Q: The target is a vertebrate decapping nuclease.

Target sequence: PVEVGCFSLDAERRFHADARQLRYYAPPKGGATRVEFDLRDGYSDRYVQRDDNVKERLDHVLRWILPNRYKFALAGSWCLHTDVVTWRGHLTKVACTPYERHEGWLMAVTLLAGTRYMSEMETEEARRQRGTRDARQREMTYWGYKFEQYLCAETPGGIPDPGGVVNTNEAFCTVVRTRLKSHSLVFAGEVDCLSWQRPQQQHSSNYVELKTSRELYTPNQRRNLHRFKLIKWWAQSFLVGVPKIVAGFRDDEGVVRRLQTFETLHIPKMVADDQEAWNGSVCLNFVEAFLTFMKKVVTKDDPKTVYLFSWEPGRDVTYSVHPDSELAFLPDWYVSEMTGASGDRPSPSCSPKPRA

Starting minibinder, 79 residues: MAKFDEEQFRLFIEEVGRAKDDPELRRLLLRFYRQFGGDKKFRKALKKVIKERLGPDDEDYMAMFDFLTFDYFFDFRRR

A model of the two together, with the target as the first chain:
């Protein structure tokens, strides 16, 4: 993948087309892997939680695309020349589908000006599970954010401030462009921090993903990490070209005592000899196959028509077509600009793709 | 976590009896584990159901349900 831009969401969830929210990886002194990070600290008094009732859909990605669409234009056309625009996390779910046994997904897709926009919708089961979380489960979602506070600084070479406020409105996102076989893709993904090195490093080659995970006390727990979590860690970081994952292994009280660094490209090799695990090529082949299928189904260029793809473990992907639908998710401000209805500009055009 | 009383036990056994295949049964057991996994009566009932319907490796299934309840869904961000 090639990084084509970035954006930030500030403490009040406001969009900025710059890197102001990028944080910098600050490893423990001397590369120590034994630590004592109390993830419970600040939960009751230094936690500002994003409003989960706001359905952002693709809006931040679209907000980045509009002023940057010149990066995709050819010969006076301002068609994006992009098959799919989405979030990295949505592609991660599609990639993990061959091995997912517990959670289905819904993907809403709309074709506009030659580009298909894919935005996940919450399933009924996921909504029910979210509504039935107890107090401990809600706290556990905080622990992942707190872990970042122990390992990130505001400046290169700076010192983390674990006494500060964890504010989940804040985010830094990379925007990447890549090809998967015949499919051209543009997607954004949240990135945790940058391992800053001078002078000639590109940001994406130095990004670090931070993860928490339950400590591995038994062979069974190690097997579950390898078979069911590493696939997601791999797919998530691989899709945006994040080379390194630093995992904090916590006890059941929420204290991280051990750090382990994973290299993203090495993760599939860690499970290569386990016939009950997973294979990265199978994951990517499924993404390719799904995008091929989706492109054959999604043919009406109409921002008000939504194609809803549904998948549940043990079943095939199905879809339904919703014309003139309340499910529509592309905002008017985006549709107007991408169709030329907003003013004096020439209408965008997008030539049909020739045969290969 | 909630307590697993006699009414919940009856409901649990009824739903186990209605599950038609292993995937449906596992989803059902996970749903109950999420609510009652800390309850000793529930754990005993669950182990019995596992041994009768899924296989003798009840500790492996218990470890998987524990993993799914307290680990798998909480240490991963989606974007």
């Amino acid at each position: 993948p090639v990084e084509v831009g970035c954006f930030s969401l500030d403490a009040e969830r406001r969009f900025h087309a710059d890197a102001r929210q990028l944080r910098y990886y600050a490893p423990p002194k001397g590369g120590a892997t034994r630590v004592e990070f109390d993830l419970r600290d600040g939960y009751s008094d230094r936690y500002v939680q994003r409003d989960d009732n706001v359905k952002e859909r693709l809006d931040h990605v679209l907000r980045w695309i509009l002023p940057n669409r010149y990066k995709f234009a050819l010969a006076g056309s301002w068609c994006l020349h992009t098959d799919v625009v989405t979030w990295r996390g949505h592609l991660t779910k599609v990639a993990c589908t061959p091995y997912e046994r517990h959670e289905g997904w819904l993907m809403a897709v709309t074709l506009l000006a030659g580009t298909r926009y894919m935005s996940e919708m919450e399933t009924e089961e996921a909504r029910r599970q979210r509504g039935t979380r107890d107090a401990r489960q809600r706290e556990m979602t905080y622990w992942g954010y707190k872990f970042e506070q122990y390992l990130c600084a505001e400046t290169p070479g700076g010192i983390p401030d674990p006494g500060g406020v964890v504010n989940t409105n804040e985010a830094f996102c990379t925007v990447v462009r890549t090809r998967l076989k015949s499919h051209s893709l543009v997607f954004a993904g949240e990135v945790d921090c940058l391992s800053w090195q001078r002078p000639q490093q590109q940001h994406s080659s130095n990004y670090v993903e931070l993860k928490t995970s339950r400590e591995l006390y038994t062979p069974n727990q190690r097997r579950n990490l390898h078979r069911f979590k590493l696939i997601k860690w791999w797919a998530q970081s691989f899709l945006v070209g994040v080379p390194k994952i630093v995992a904090g292994f916590r006890d059941d009280e929420g204290v991280v005592r051990r750090l382990q660094t994973f290299e993203t490209l090495h993760i599939p090799k860690m499970v290569a000899d386990d016939q009950e695990a997973w294979n990265g090529s199978v994951c990517l082949n499924f993404v390719e196959a799904f995008l091929t299928f989706m492109k054959k189904v999604v043919t009406k260029d109409d921002p008000k028509t939504v194609y809803l793809f549904s998948w549940e473990p043990g079943r095939d992907v199905t879809y339904s077509v919703h014309p003139d639908s309340e499910l529509a998710f592309l905002p008017d401000w985006y549709v107007s600009e991408m169709t030329g209805a907003s003013g004096d500009r020439p209408s965008p055009s997008c030539s049909p793709k020739p045969r290969a | 976590m909630a307590k697993f009383d006699e009414e919940q036990f009856r409901l649990f056994i009824e739903e186990v009896g209605r599950a038609k295949d292993d995937p449906e049964l596992r989803r059902l057991l996970l749903r109950f584990y999420r609510q009652f996994g800390g309850d000793k009566k529930f754990r005993k009932a669950l182990k019995k159901v596992i041994k009768e319907r899924l296989g003798p490796d009840d500790e492996d299934y218990m470890a998987m349900f524990d993993f799914l309840t307290f680990d798998y869904f909480f240490d991963f961000r989606r974007r």

A: All structures and outcomes here are computed predictions, and none has been measured.

Q: The first variant puts Y72→E and F74→M in the binder's helix 4, and R79→V at its tail. How does it fare?

A: It is inferior by the score, so the starting design remains the baseline, meaning the best so far. The model cannot place the variant reliably. Originally, Y72 hydrogen-bonds to the target's E100 and K232, F74 rests against M140, and R79 forms a salt bridge with E56. Any of these could be missed.

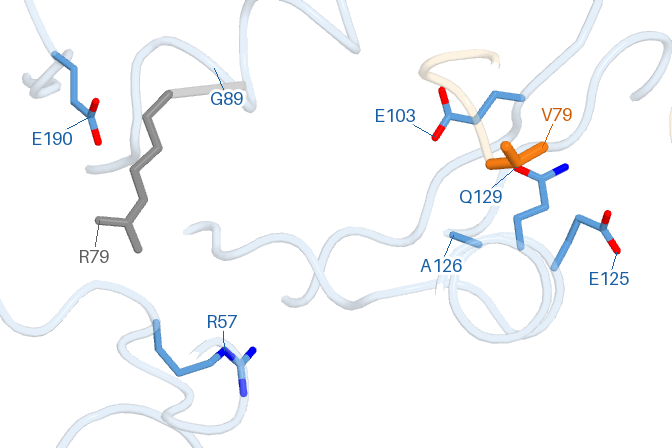
R79→V laid onto the earlier pose near target residues R57, G89 and E190, with the old side chain gray, the new one orange and the target's residues blue. The close-ups each come from a single predicted structure, whose polar contacts are dashed; a bond that most other predictions lack is treated as absent in the text.

Q: What about F70→D and F74→E, both in helix 4?

A: This variant is more likely to bind, by the model, and becomes the baseline. Both phenylalanines lie against the target's M140. With the acids in their place the pose shifts: both pair with the target's R250, and E74 also reaches K229 and hydrogen-bonds to T212. This positively charged patch seems to suit carboxylates better than aromatic rings.

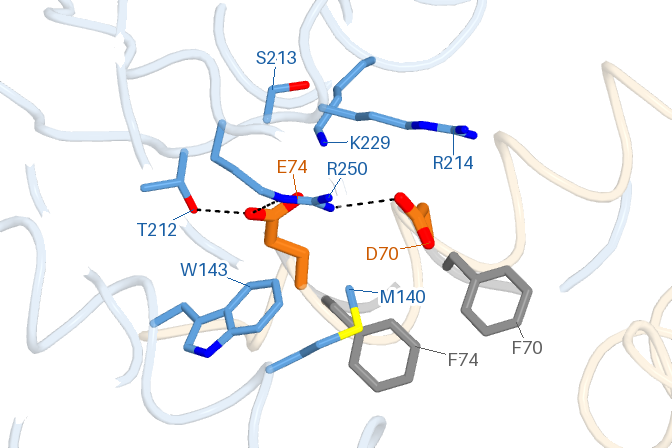
F70→D and F74→E with target residues M140, T212, K229 and R250.

Q: And A63→D, earlier in that helix?

A: It is superior by the score and is carried forward. Alanine only grazes the target's N220 and N224, whereas aspartate hydrogen-bonds to N220. Giving that amide a polar partner probably explains the gain.

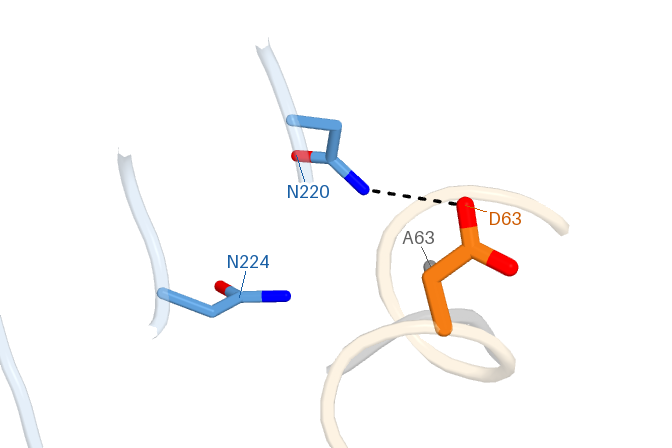
A63→D beside target residues N220 and N224.

Q: How does R26→L in helix 2 do with D70→M and R79→I?

A: By the model, it is far less likely to bind, and it is dropped. No dependable pose emerges. Leucine removes a positive charge near the target's R101, but methionine cannot keep D70's salt bridge to R250, nor isoleucine R79's to E56. Those losses plausibly dominate.

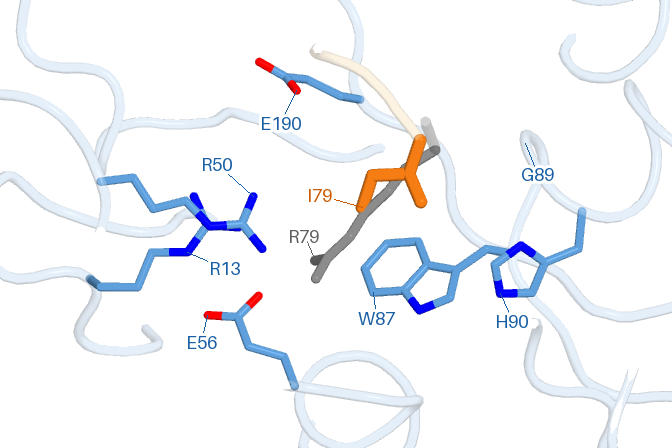
R79→I among target residues R13, R50, E56 and W87.

Q: What happens with L30→F and R34→Q in helix 2?

A: The score is about level, so the baseline stays. Phenylalanine leans on the target's H102 as leucine does. Glutamine gives up R34's salt bridge to E103 but keeps the contacts with Q129 and Q137. That bridge may be dispensable, or the substitutions may offset each other.

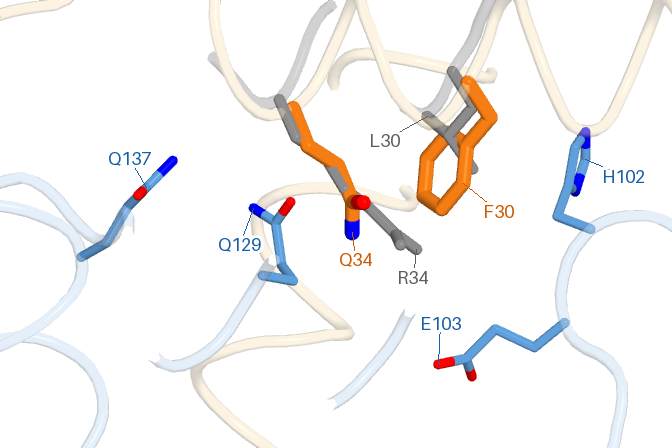
L30→F and R34→Q with target residues H102, E103, Q129 and Q137.

Q: And D70→F with D75→G, in helix 4?

A: The variant is far inferior by the score and is discarded. Its placement is too uncertain to give contacts. Restoring phenylalanine again removes the charge that pairs with the target's R250. D75 has no consistent partner in the baseline, but glycine could loosen the helix, so either change may contribute.

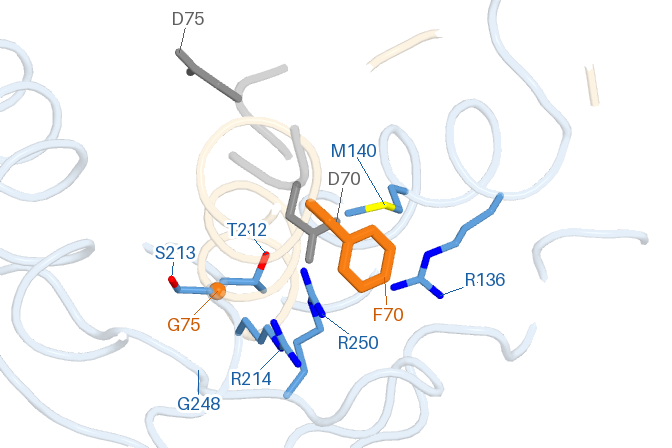
D70→F and D75→G laid onto the earlier pose near target residues M140, T212 and R250.

Q: What comes of combining R26→E, F67→D and D75→N?

A: The model rates it more likely to bind, and all three substitutions enter the baseline. At position 26, likely repulsion from the target's R101 becomes a salt bridge. D67 trades phenylalanine's packing against L225 and F228 for a hydrogen bond to N224 and a salt bridge to K229, which the binder's D71 gives up. N75 hydrogen-bonds with K211 and the backbone of T212. Each looks favorable, but their shares cannot be separated.

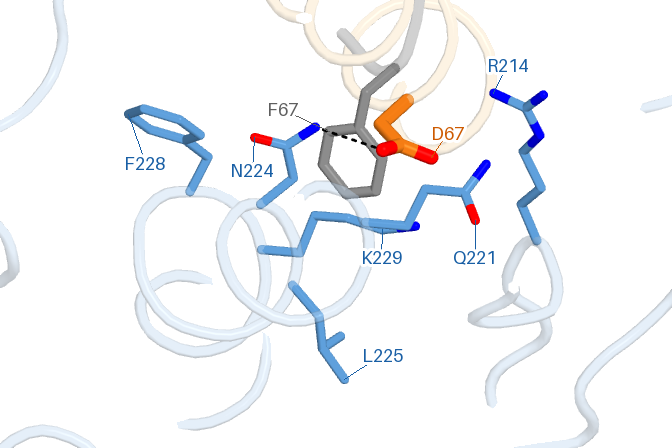
F67→D with target residues N224, L225, F228 and K229.

Q: How about E26→L, L30→H and R34→L, all in helix 2?

A: That is inferior by the score and is not kept. H30 adds a hydrogen bond to the target's H102, but the leucines forfeit the salt bridges to R101 and E103. Since the earlier R34→Q variant holds level without the E103 bridge, losing E26 is the likelier cause.

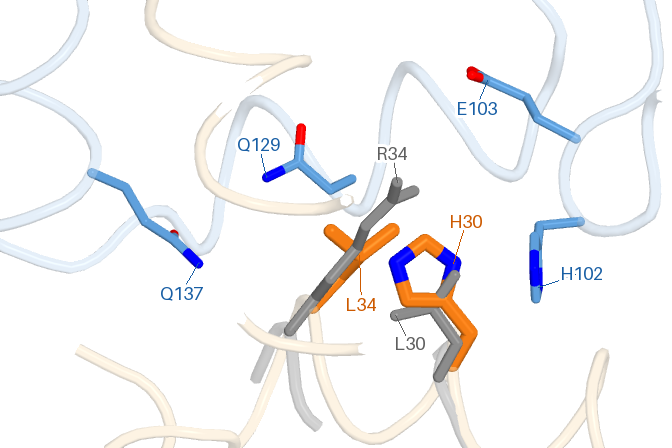
L30→H and R34→L near target residues H102, E103, Q129 and Q137.

Q: And E74→W with N75→A, toward the end of helix 4?

A: It is less likely to bind, by the model, so the baseline holds. Tryptophan lies against the target's G144 but loses glutamate's links to R250 and T212, and alanine makes none of asparagine's hydrogen bonds. The binder's D67 also loses its bridge to K229. Bulk apparently cannot replace this polar network.

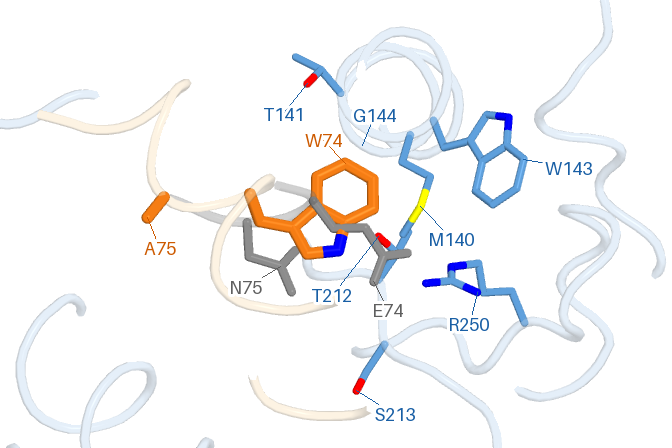
E74→W and N75→A with target residues G144, T212 and R250.

Q: What does L30→Y do alone?

A: By the score it is superior, and it becomes the baseline. Leucine touches the target's H102, while tyrosine covers both H102 and E103. Nearby, the binder's E26 gains a hydrogen bond to H102 and R34 gains one to Q129. The larger ring may seat helix 2 more snugly, though contacts also change at the tail.

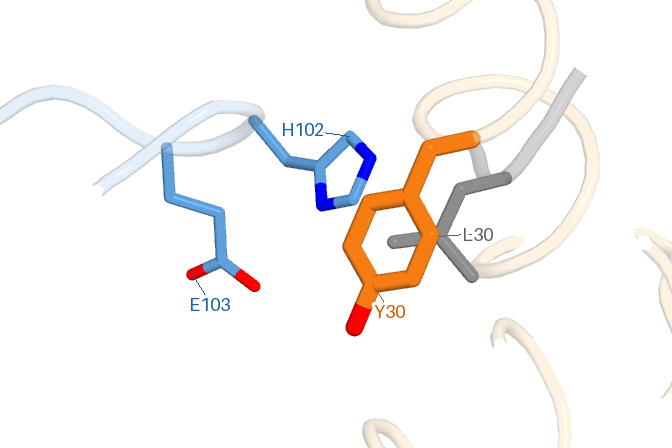
L30→Y against target residues H102 and E103.

Q: And M64→L in helix 4?

A: The score is essentially unchanged, and methionine stays. Both side chains rest on the target's F228, with leucine touching N224 in place of H102. Either hydrophobic residue seems adequate.

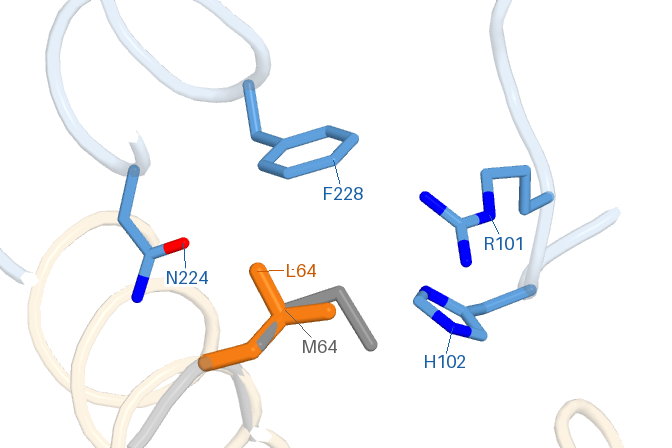
M64→L near target residues H102, N224 and F228.

Q: What about R31→I in helix 2 with R78→K in the tail?

A: It is about as likely to bind, by the model, and is not adopted. Isoleucine loses the salt bridge to the target's E125 but still touches it, and its backbone hydrogen-bonds to Q129. Lysine keeps the bridges to E148 and D192, losing the one to E190. Retaining a positive charge in that acidic cluster may be enough.

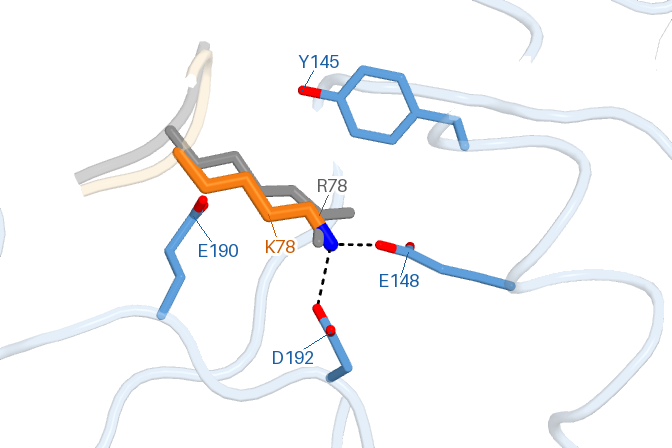
R78→K with target residues Y145, E148, E190 and D192.

Q: How does R31→H do by itself?

A: It roughly ties on the score, leaving the baseline in place. Histidine stays against the target's E125 and swaps the salt bridge for a hydrogen bond to the backbone of H102. Arginine appears optional here.

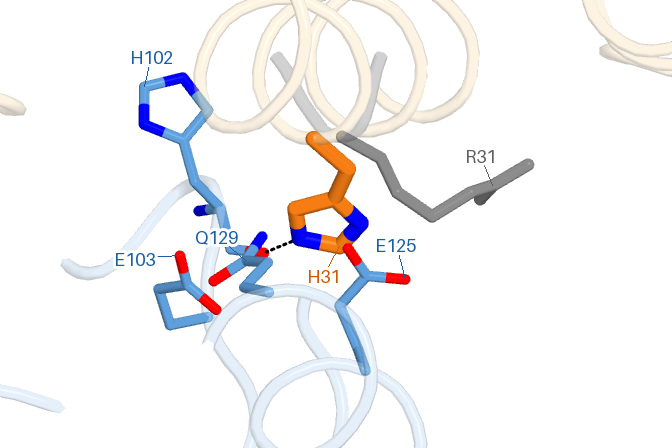
R31→H near target residues H102 and E125.

Q: And A2→V at the N-terminus, P23→L in helix 2 and R78→K?

A: The model finds it comparable, so none is retained. Valine loses alanine's contact with the target's T132, while leucine reaches R101 and P313, where proline has no lasting contact. K78 again pairs with E148 and D192. These changes may be minor or may cancel.

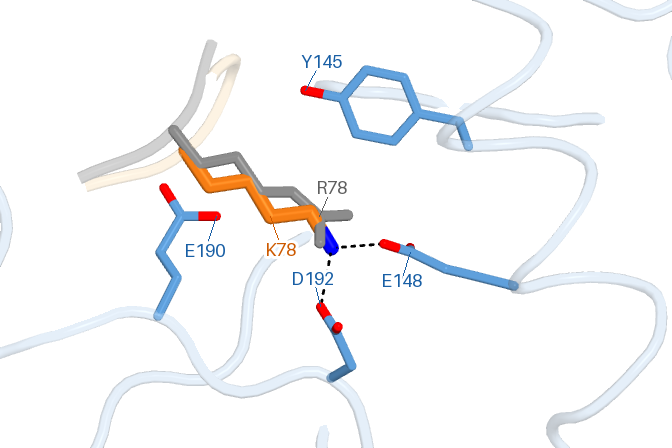
R78→K among target residues Y145, E148, E190 and D192.

Q: What about A2→G with E26→G?

A: This variant is inferior by the score and is set aside. G2 loses the target's T132, as V2 does in a variant that holds level. That points toward G26, which gives up the salt bridge to R101 and the hydrogen bond to H102, and may also weaken helix 2.

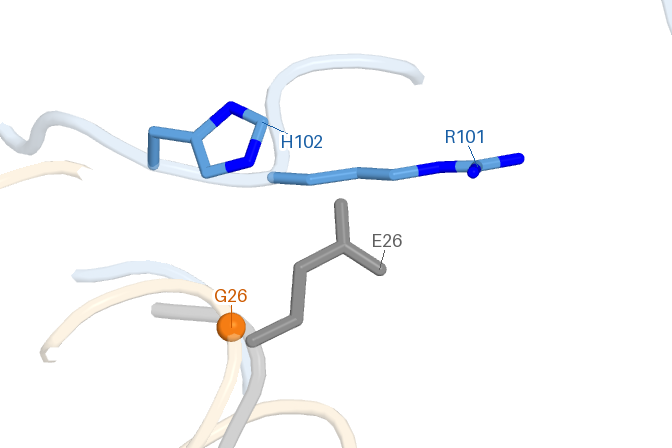
E26→G beside target residues R101 and H102.

Q: Which design is best overall?

A: It is the baseline carrying R26→E, L30→Y, A63→D, F67→D, F70→D, F74→E and D75→N. By the model, it is far more likely to bind than the start, and its interface is predicted with confidence.

Its sequence: MAKFDEEQFRLFIEEVGRAKDDPELERLLYRFYRQFGGDKKFRKALKKVIKERLGPDDEDYMDMFDDLTDDYFENFRRR

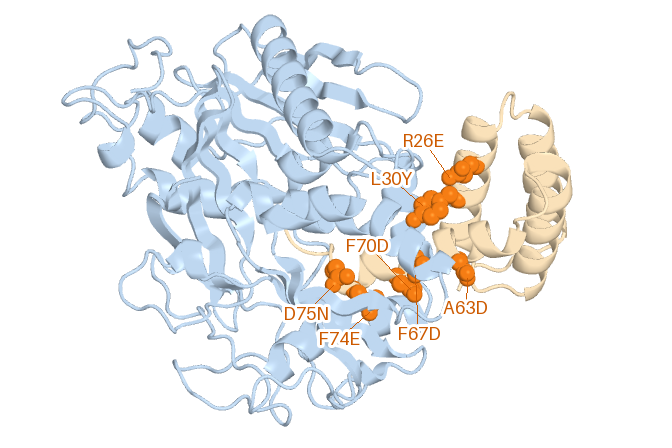
The whole final complex, with the target pale blue, the binder pale orange and side chains that differ from the start as orange spheres.

Q: What does this target want from a binder?

A: The predictions favor an acidic face on helix 4: D63 toward the target's N220 and R214, D67 toward K229, and D70 and E74 toward R250, with polar N75 beside K211 and T212. On helix 2, they favor an acid at 26 facing R101 and tyrosine at 30 over H102 and E103. The tail suits positive charge, with arginine or lysine at 78 near E148 and D192, and probably arginine at 79 near E56. Position 31 is tolerant, and 64 accepts methionine or leucine.

The predictions disfavor replacing the acids at 26, 70 or 74 with hydrophobic residues, putting glycine at 26 or 75, and removing R79, although each of those warnings rests on variants with several substitutions.